Q: The target is a DUF5625 domain-containing protein from Pseudomonadota: MASAVVLLGVAWQLACSDSSQVPEVLASASLPMARAGASARIDFTVTQAHLATRRRLMVALDFPQTQDGKLEDSLLQQDVPVALDVVLVQNGQLIAIPIQDYRALLEPSRGRANSDVVNLHLYGHDGSTSSGVLAGFYPPQAGHYTATVRTIQDQPRFAGIRTTVKIVPFYNTGE

The starting binder is a nanobody: DVQLVESGGGLVQPGGSLRLSCAASESIANINSLAWYRQGPGEQRELVAVIFSSGFAAYADSVKGRFTISRDNAKNMVYLLMSNLRPEDTAVYYCNRINADPWGQGTQVTVSS

Backbone model:
């Protein structure tokens, strides 16, 4: 009993909420990328278990890997700008979350972006899914977050491509 | 690029109402989020309300139910309708995009009997 276990249902949750139980995808939404003015609102919860991992989160954009690789190659050469904001509601406070564009994710010494506009970059692929990254952020606390993503430029190379925005942990072996 | 100029502040009694205005120098139709912040004497600036391009709004609990943020993209205006004002709402109010610099001069709201 002196082991400080809370006896109500909270105790079970505390005992089971280590970092190995943090879901890989916190939330997702469809975002058509071909036309400017499309938007997605992604509500997600950051738990104490996730916060304990000390991992950044990223706003990813996934699409089916293309057979000819041309869409993927074009992401290496051409900008795909989107607007992105992240806010947290915690203890009655509304908090704007600083975001890191792709370069700041790779080179943390660059600091955070000075704008809500970021560019999509190819992050990886696995033979069926190509994964892009828009931005990352440090969640400062557990709580309820909203990410809002909006397309700001026509990108016809995405016509007919199903694209999904996801909130996922960011993994970078060079960290 | 976009300049945002606040106006509409003033002295008001507790329980009163004010509408703050924020005029943009360019179209706001492509701006994802627009927000009102406030900074009381000796305090840090806090985010009070945000309105997204979709029309959804979020509020700090301290103002929820009393304040309403709105945007008029055709007129390039953002508004904050404040009702049932309290002395603790006394602050300089600023309009800006989320995570953007620089800040305007703001508009002073003083709630005093």
């Amino acid at each position: 009993m002196a082991s400080a276990v809370v006896l109500l249902g909270v105790a079970w949750q505390l005992a089971c909420s280590d970092s190995s139980q943090v879901p890989e995808v916190l939330a997702s939404a469809s975002l058509p990328m071909a036309r400017a003015g499309a938007s997605a609102r992604i509500d997600f919860t950051v738990t104490q278990a996730h916060l304990a991992t000390r991992r950044r989160l990223m706003v990813a954009l996934d699409f089916p890997q293309t057979q000819d690789g041309k869409l993927e190659d074009s992401l290496l050469q051409q900008d795909v700008p989107v607007a992105l904001d992240v806010v947290l509601v915690q203890n009655g406070q509304l908090i704007a979350i600083p975001i890191q564009d792709y370069r700041a994710l790779l080179e943390p010494s660059r600091g955070r972006a000075n704008s809500d506009v970021v560019n999509l970059h190819l992050y990886g692929h696995d033979g069926s899914t190509s994964s892009g990254v828009l931005a990352g952020f440090y969640p400062p606390q557990a709580g309820h977050y909203t990410a809002t993503v909006r397309t700001i430029q026509d990108q016809p190379r995405f016509a007919g491509i199903r694209t999904t925005v996801k909130i996922v942990p960011f993994y970078n072996t060079g960290e | 690029d976009v300049q945002l100029v606040e106006s509409g502040g003033g002295l008001v009694q507790p329980g009163g109402s004010l509408r703050l205005s924020c005029a943009a120098s360019e179209s706001i139709a492509n701006i994802n989020s627009l927000a009102w912040y406030r900074q009381g004497p000796g305090e840090q600036r806090e985010l009070v309300a945000v309105i997204f391009s979709s029309g959804f709004a979020a509020y700090a609990d301290s103002v929820k139910g009393r304040f309403t943020i709105s945007r008029d993209n055709a007129k390039n205006m953002v508004y904050l309708l404040m009702s049932n004002l309290r002395p603790e709402d006394t602050a300089v109010y600023y309009c800006n995009r989320i995570n953007a610099d620089p800040w305007g001069q703001g508009t002073q709201v003083t709630v005093s009997s």

Where do they meet?

A: Mostly on the target's strands. Binder residues Asn32 and Ser33 hydrogen-bond to target Asp85, while binder Leu47, Phe52 and Ile98 cover a largely nonpolar patch formed by target Val87, Leu94, Ala96 and Thr148. Binder Phe56 lies against target Arg41. Numbering runs sequentially along each chain, without an antibody scheme. Every structure and outcome here is computed, and none is measured.

Q: The first trial puts isoleucine in place of Val50, in the binder's CDR2. Is binding tighter, looser or the same?

A: About the same, by prediction. Valine only grazes target Leu94 and the larger isoleucine rests against it, but that contact brings no clear gain. The starting design remains the parent, meaning the best so far, on which each trial builds.

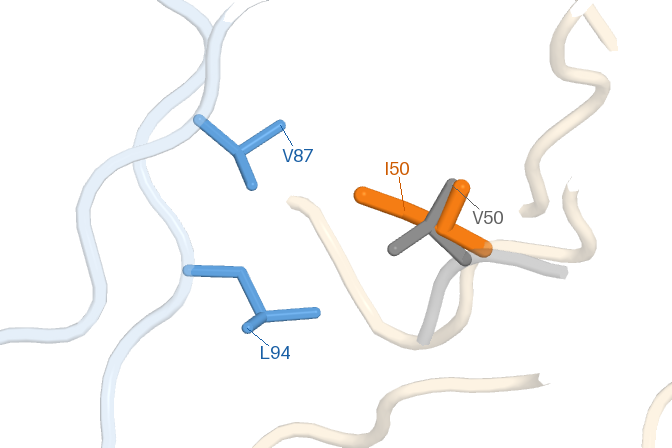
Isoleucine in place of Val50 near target Val87 and Leu94, with the old side chain gray, the new one orange and target residues blue. Dashes in these pictures mark polar contacts in a single prediction; the description keeps to bonds found in a majority of the models.

Q: Which way does affinity move with asparagine in place of Ser33 in CDR1 and leucine in place of Ile98 in CDR3?

A: Upward, in the prediction. Asn33 keeps serine's hydrogen bond to target Asp85, and its longer amide also reaches target Asp116. Leu98 sits against target Asp85 and Ala96, as isoleucine does. Binder Phe52 gains contact with target Asp85, while binder Asn32 and Asn99 lose hydrogen bonds to the target backbone. Neither change can claim the credit alone, and both enter the parent.

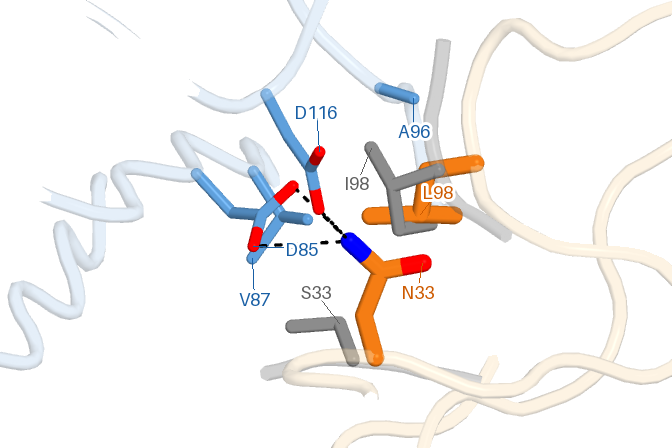
Leucine in place of Ile98 and asparagine in place of Ser33, with target Asp85, Val87, Ala96 and Asp116.

Q: Is serine in place of Asn33, with serine in place of Ala100 in CDR3, bad news?

A: Yes, predicted binding weakens. Position 33 loses its bond to target Asp116, binder Leu98 leaves target Ala96, and Ser100, like alanine, finds no lasting partner. These losses may outweigh the gains, which include a salt bridge between binder Arg97 and target Asp116. The parent stays.

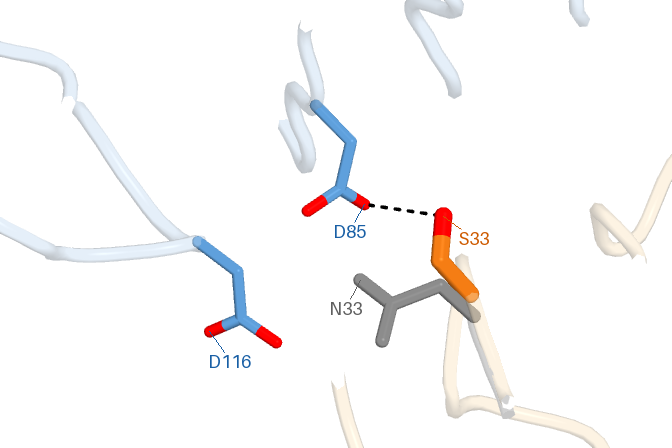
Serine in place of Asn33, with target Asp85 and Asp116.

Q: What is the verdict on threonine in place of Asp101, in CDR3?

A: Much the same computed binding. Neither side chain holds a contact with the target, which may be why removing the charge matters little. The parent keeps aspartate.

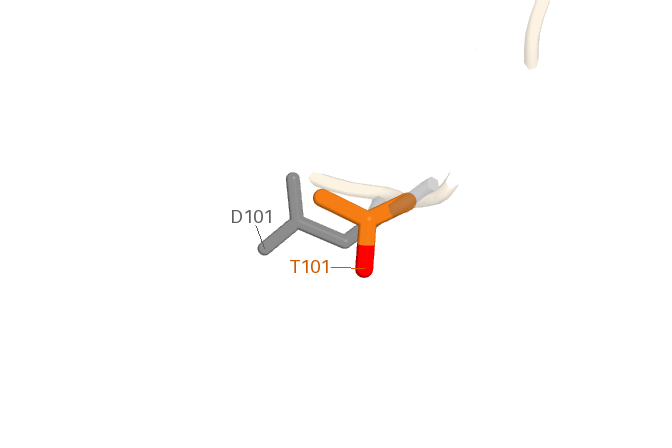
Threonine in place of Asp101, with no target residue near enough to draw.

Q: Where does affinity go with arginine in place of Ala100?

A: Sharply downward, as modelled. Alanine has no stable contact here, and the arginine variant cannot be placed reliably on the target, so contacts do not explain the drop. The change is discarded.

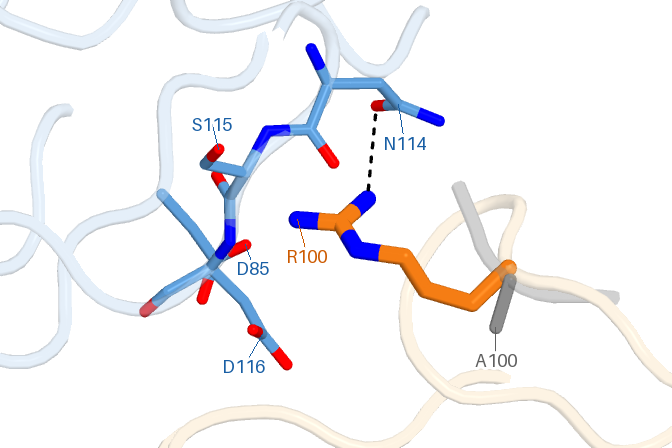
Arginine in place of Ala100, with target Asp85, Asn114, Ser115 and Asp116.

Q: Does binding suffer with aspartate in place of Asn32 in CDR1 and glycine in place of Ser54 in CDR2?

A: Yes, the predicted loss is large, and the parent stands. Asn32 touches target Ala83 and hydrogen-bonds to target Asp85, whereas Ser54 just brushes target Ser39. The variant's position is uncertain. A carboxylate might repel Asp85, and glycine might loosen the loop, but this trial cannot separate them.

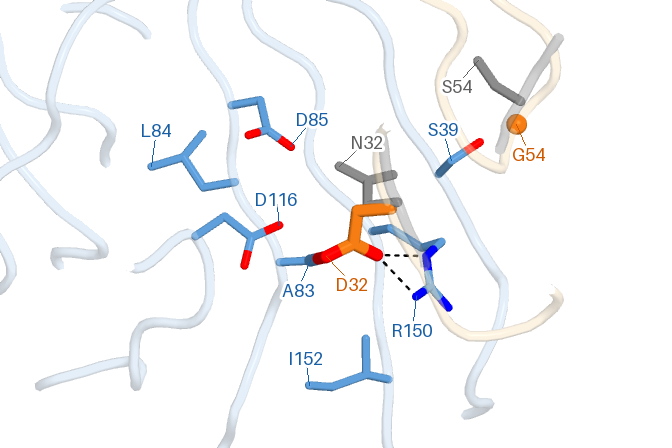
Aspartate in place of Asn32 and glycine in place of Ser54, with target residues including Ser39, Ala83 and Asp85.

Q: Take tyrosine in place of Asn32 and, in CDR2, aspartate in place of Val50 and asparagine in place of Ala58. Tighter, looser or the same?

A: Far looser by prediction, with no dependable arrangement of the complex. In the parent, Asn32 bonds to target Asp85, Val50 skims target Val87 and Leu94, and Ala58 touches that leucine. A bulky ring might crowd the first spot, and polar groups may suit the nonpolar patch poorly. None of these changes is kept.

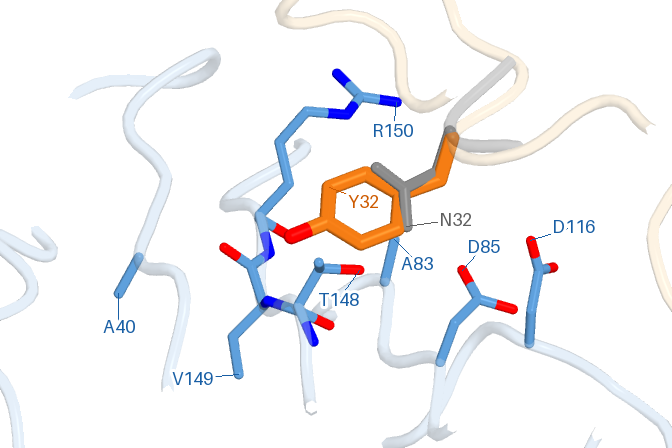
Tyrosine in place of Asn32, overlaid on the parent's pose, with target residues including Ala83, Asp85 and Thr148.

Q: Which direction does affinity take with leucine in place of Phe56, in CDR2?

A: Steeply downward, as computed. The phenylalanine ring lies against target Arg41 and Thr146, while the leucine variant has no trustworthy placement. Flat rings pair well with arginine, and a branched side chain plausibly cannot substitute. Phe56 stays.

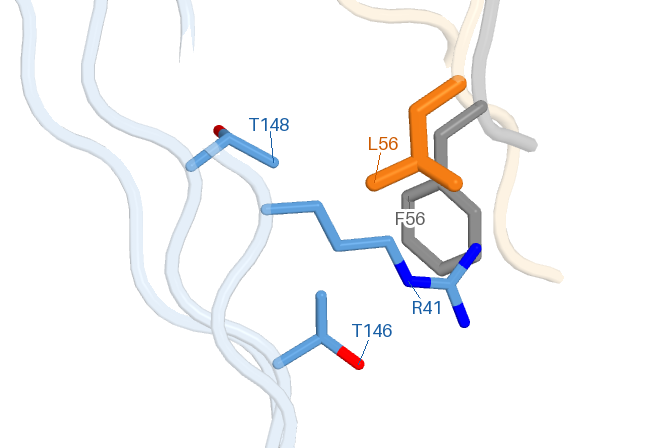
Leucine in place of Phe56, with target Arg41, Thr146 and Thr148.

Q: Is it bad news to have leucine in place of Ile31 in CDR1, glycine in place of Ser54 and arginine in place of Leu98?

A: Yes, expected binding is far weaker, so the parent is unchanged. Ile31 and Ser54 only graze target Arg150 and Ser39, respectively, but Leu98 nestles against target Asp85 and Ala96. Burying a long, charged side chain there could be costly, though with simultaneous changes and an unresolved complex the cause remains open.

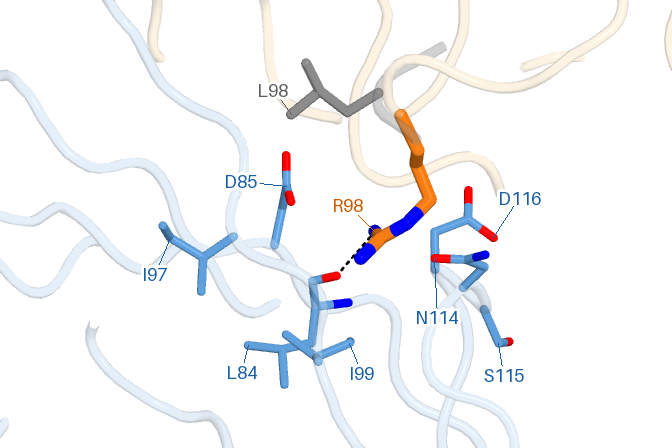
Arginine in place of Leu98, with target residues including Asp85, Ile97 and Asp116.

Q: What is the verdict on arginine in place of Phe52 and methionine in place of Ser54 in CDR2, plus tyrosine in place of Asn99 in CDR3?

A: Much looser, according to the prediction. Phe52 presses on target Asp85 and Thr148, while the other positions touch lightly, Ser54 at target Ser39 and Asn99 around target Ile97 and Asn114. Losing the phenylalanine ring may hurt, but there is no reliable structure to confirm it. All are dropped.

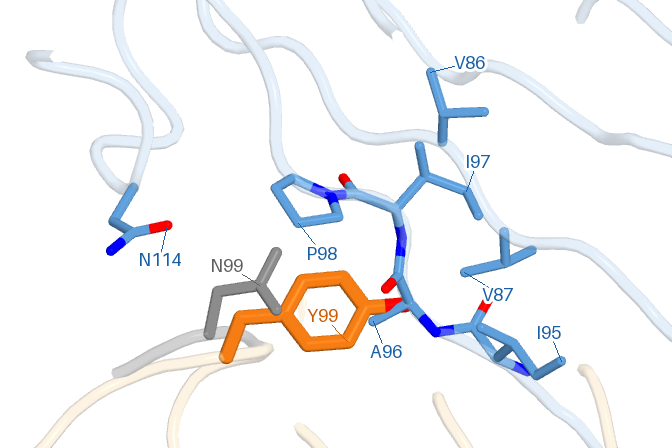
Tyrosine in place of Asn99, overlaid on the parent's pose, with target residues including Ala96, Ile97, Pro98 and Asn114.

Q: Which way does affinity move with leucine in place of Ala58?

A: Strongly upward, as modelled. Alanine reaches only target Leu94, whereas leucine spans target Val87 as well. Binder Asn99 also regains its hydrogen bond to the backbone of target Ile97. This change stands alone, so it earns the credit, probably by burying more nonpolar surface. Leu58 joins the parent.

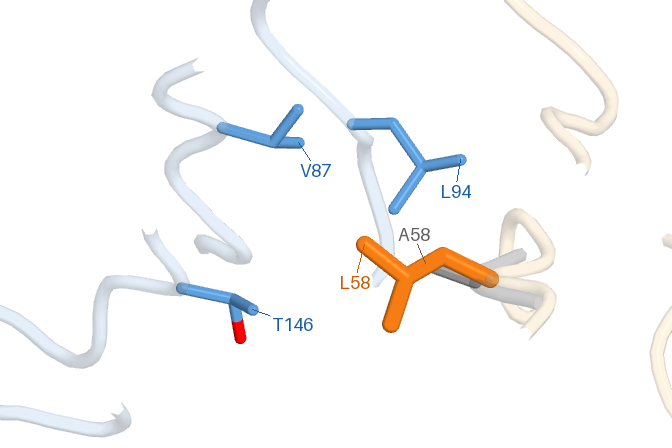
Leucine in place of Ala58, with target Val87, Leu94 and Thr146.

Q: Is tyrosine in place of Phe56 bad news?

A: No, neither good nor bad for predicted binding. Tyrosine stays against target Arg41 but gives up target Thr146 and Thr148. Set beside the leucine result, this suggests that a ring on the arginine is what counts. The parent retains phenylalanine.

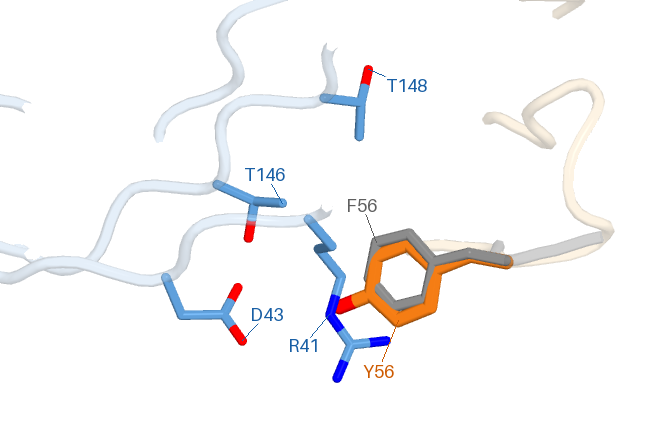
Tyrosine in place of Phe56, with target Arg41, Asp43, Thr146 and Thr148.

Q: On this parent, is threonine in place of Asp101 tighter, looser or the same?

A: About the same again, as computed. Neither residue engages the target consistently, and aspartate stays.

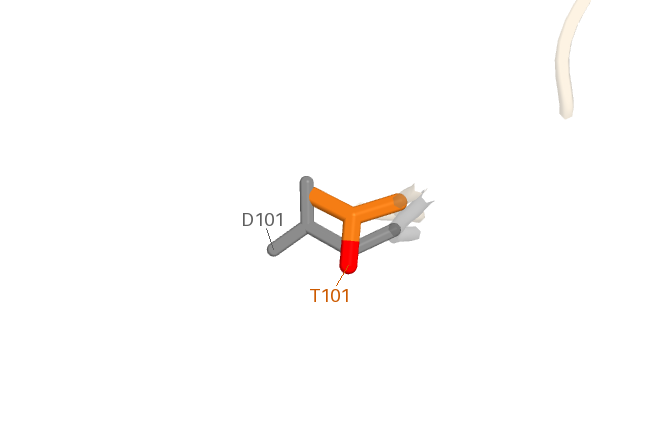
Threonine in place of Asp101, with no target residue close enough to show.

Q: Where does affinity go with serine in place of Asn33, tyrosine in place of Phe56 and arginine in place of Ala100?

A: Upward by prediction, and all three enter the parent. Where alanine has no partner, Arg100 forms a salt bridge with target Asp85, lies along the target loop from Asn114 to Asp116, and hydrogen-bonds to the backbone of target Ser115. Ser33 keeps target Asp85 but releases target Asp116, which gains a backbone hydrogen bond with binder Asn32. Tyr56 holds on to target Arg41.

The same arginine is strongly unfavorable in the earlier parent. Perhaps the smaller Ser33 leaves it room near those aspartates, but positions 56 and 58 differ too, so that remains an inference.

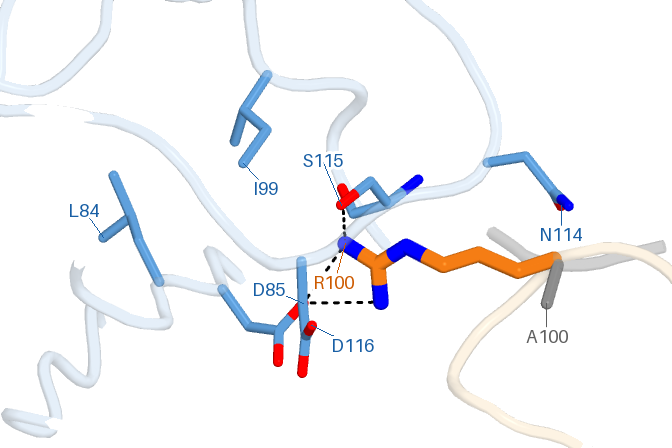
Arginine in place of Ala100, with target residues including Asp85, Asn114, Ser115 and Asp116.

Q: Does binding suffer with arginine in place of Tyr56 and leucine in place of Arg100?

A: Yes, it is predicted to weaken. Arg56 still touches target Arg41 but brings positive charges together. Leu100 follows the same target loop, yet cannot make the salt bridge to target Asp85 or the bond to target Ser115. Either change could be responsible, and neither is kept.

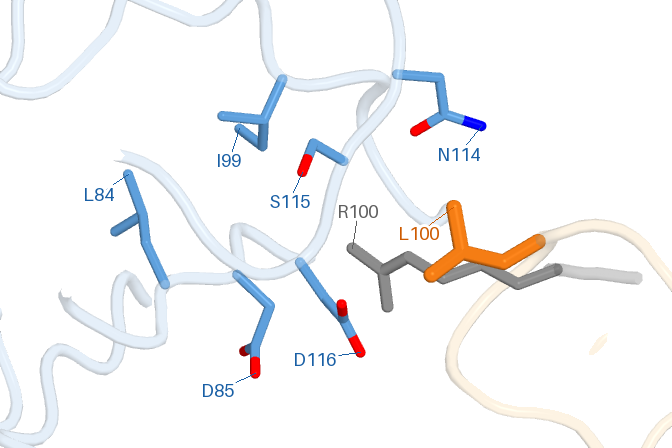
Leucine in place of Arg100, with target residues including Asp85, Asn114, Ser115 and Asp116.

Q: What is the verdict on glutamate in place of Asp101?

A: Essentially the same modelled binding. Both make a backbone hydrogen bond with target Asn114, which seems indifferent to side-chain length. The parent stays.

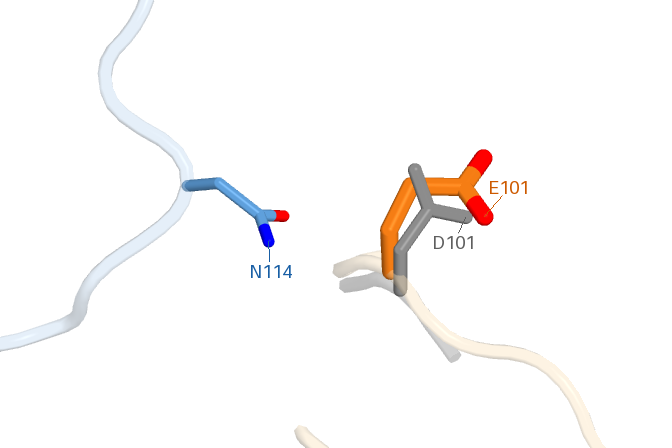
Glutamate in place of Asp101, with target Asn114.

Q: Which design is best overall?

A: The one with tyrosine in place of Phe56, leucine in place of Ala58, leucine in place of Ile98 and arginine in place of Ala100. It is predicted to bind far better than the start, with a confidently modelled interface. Its sequence is: DVQLVESGGGLVQPGGSLRLSCAASESIANINSLAWYRQGPGEQRELVAVIFSSGYALYADSVKGRFTISRDNAKNMVYLLMSNLRPEDTAVYYCNRLNRDPWGQGTQVTVSS

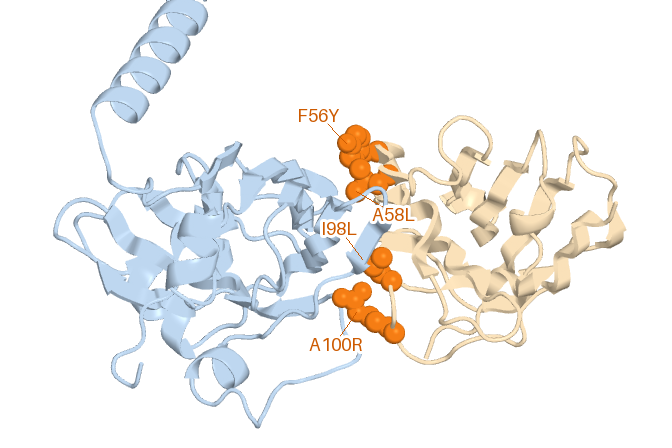
The whole final complex, with the target pale blue, the binder pale orange and side chains that differ from the start as orange spheres.

Q: What does this target want from a binder?

A: The predictions favor nonpolar cover over target Val87, Leu94 and Ala96. Binder Leu58 has the clearest support, working alongside Leu47, Phe52 and Leu98. They also favor an aromatic ring at binder position 56 against target Arg41, and neutral hydrogen-bond donors at binder positions 32 and 33 facing target Asp85. Binder Arg100 can link that aspartate to the neighboring target loop, though it appears favorable only in the company of binder Ser33, Tyr56 and Leu58. Binder position 101 tolerates the changes tried.

They disfavor leucine at binder position 56 and, less certainly because the changes come in groups, acidic or bulky residues at 32, polar groups at 50 and 58, and arginine at 52, 56 or 98.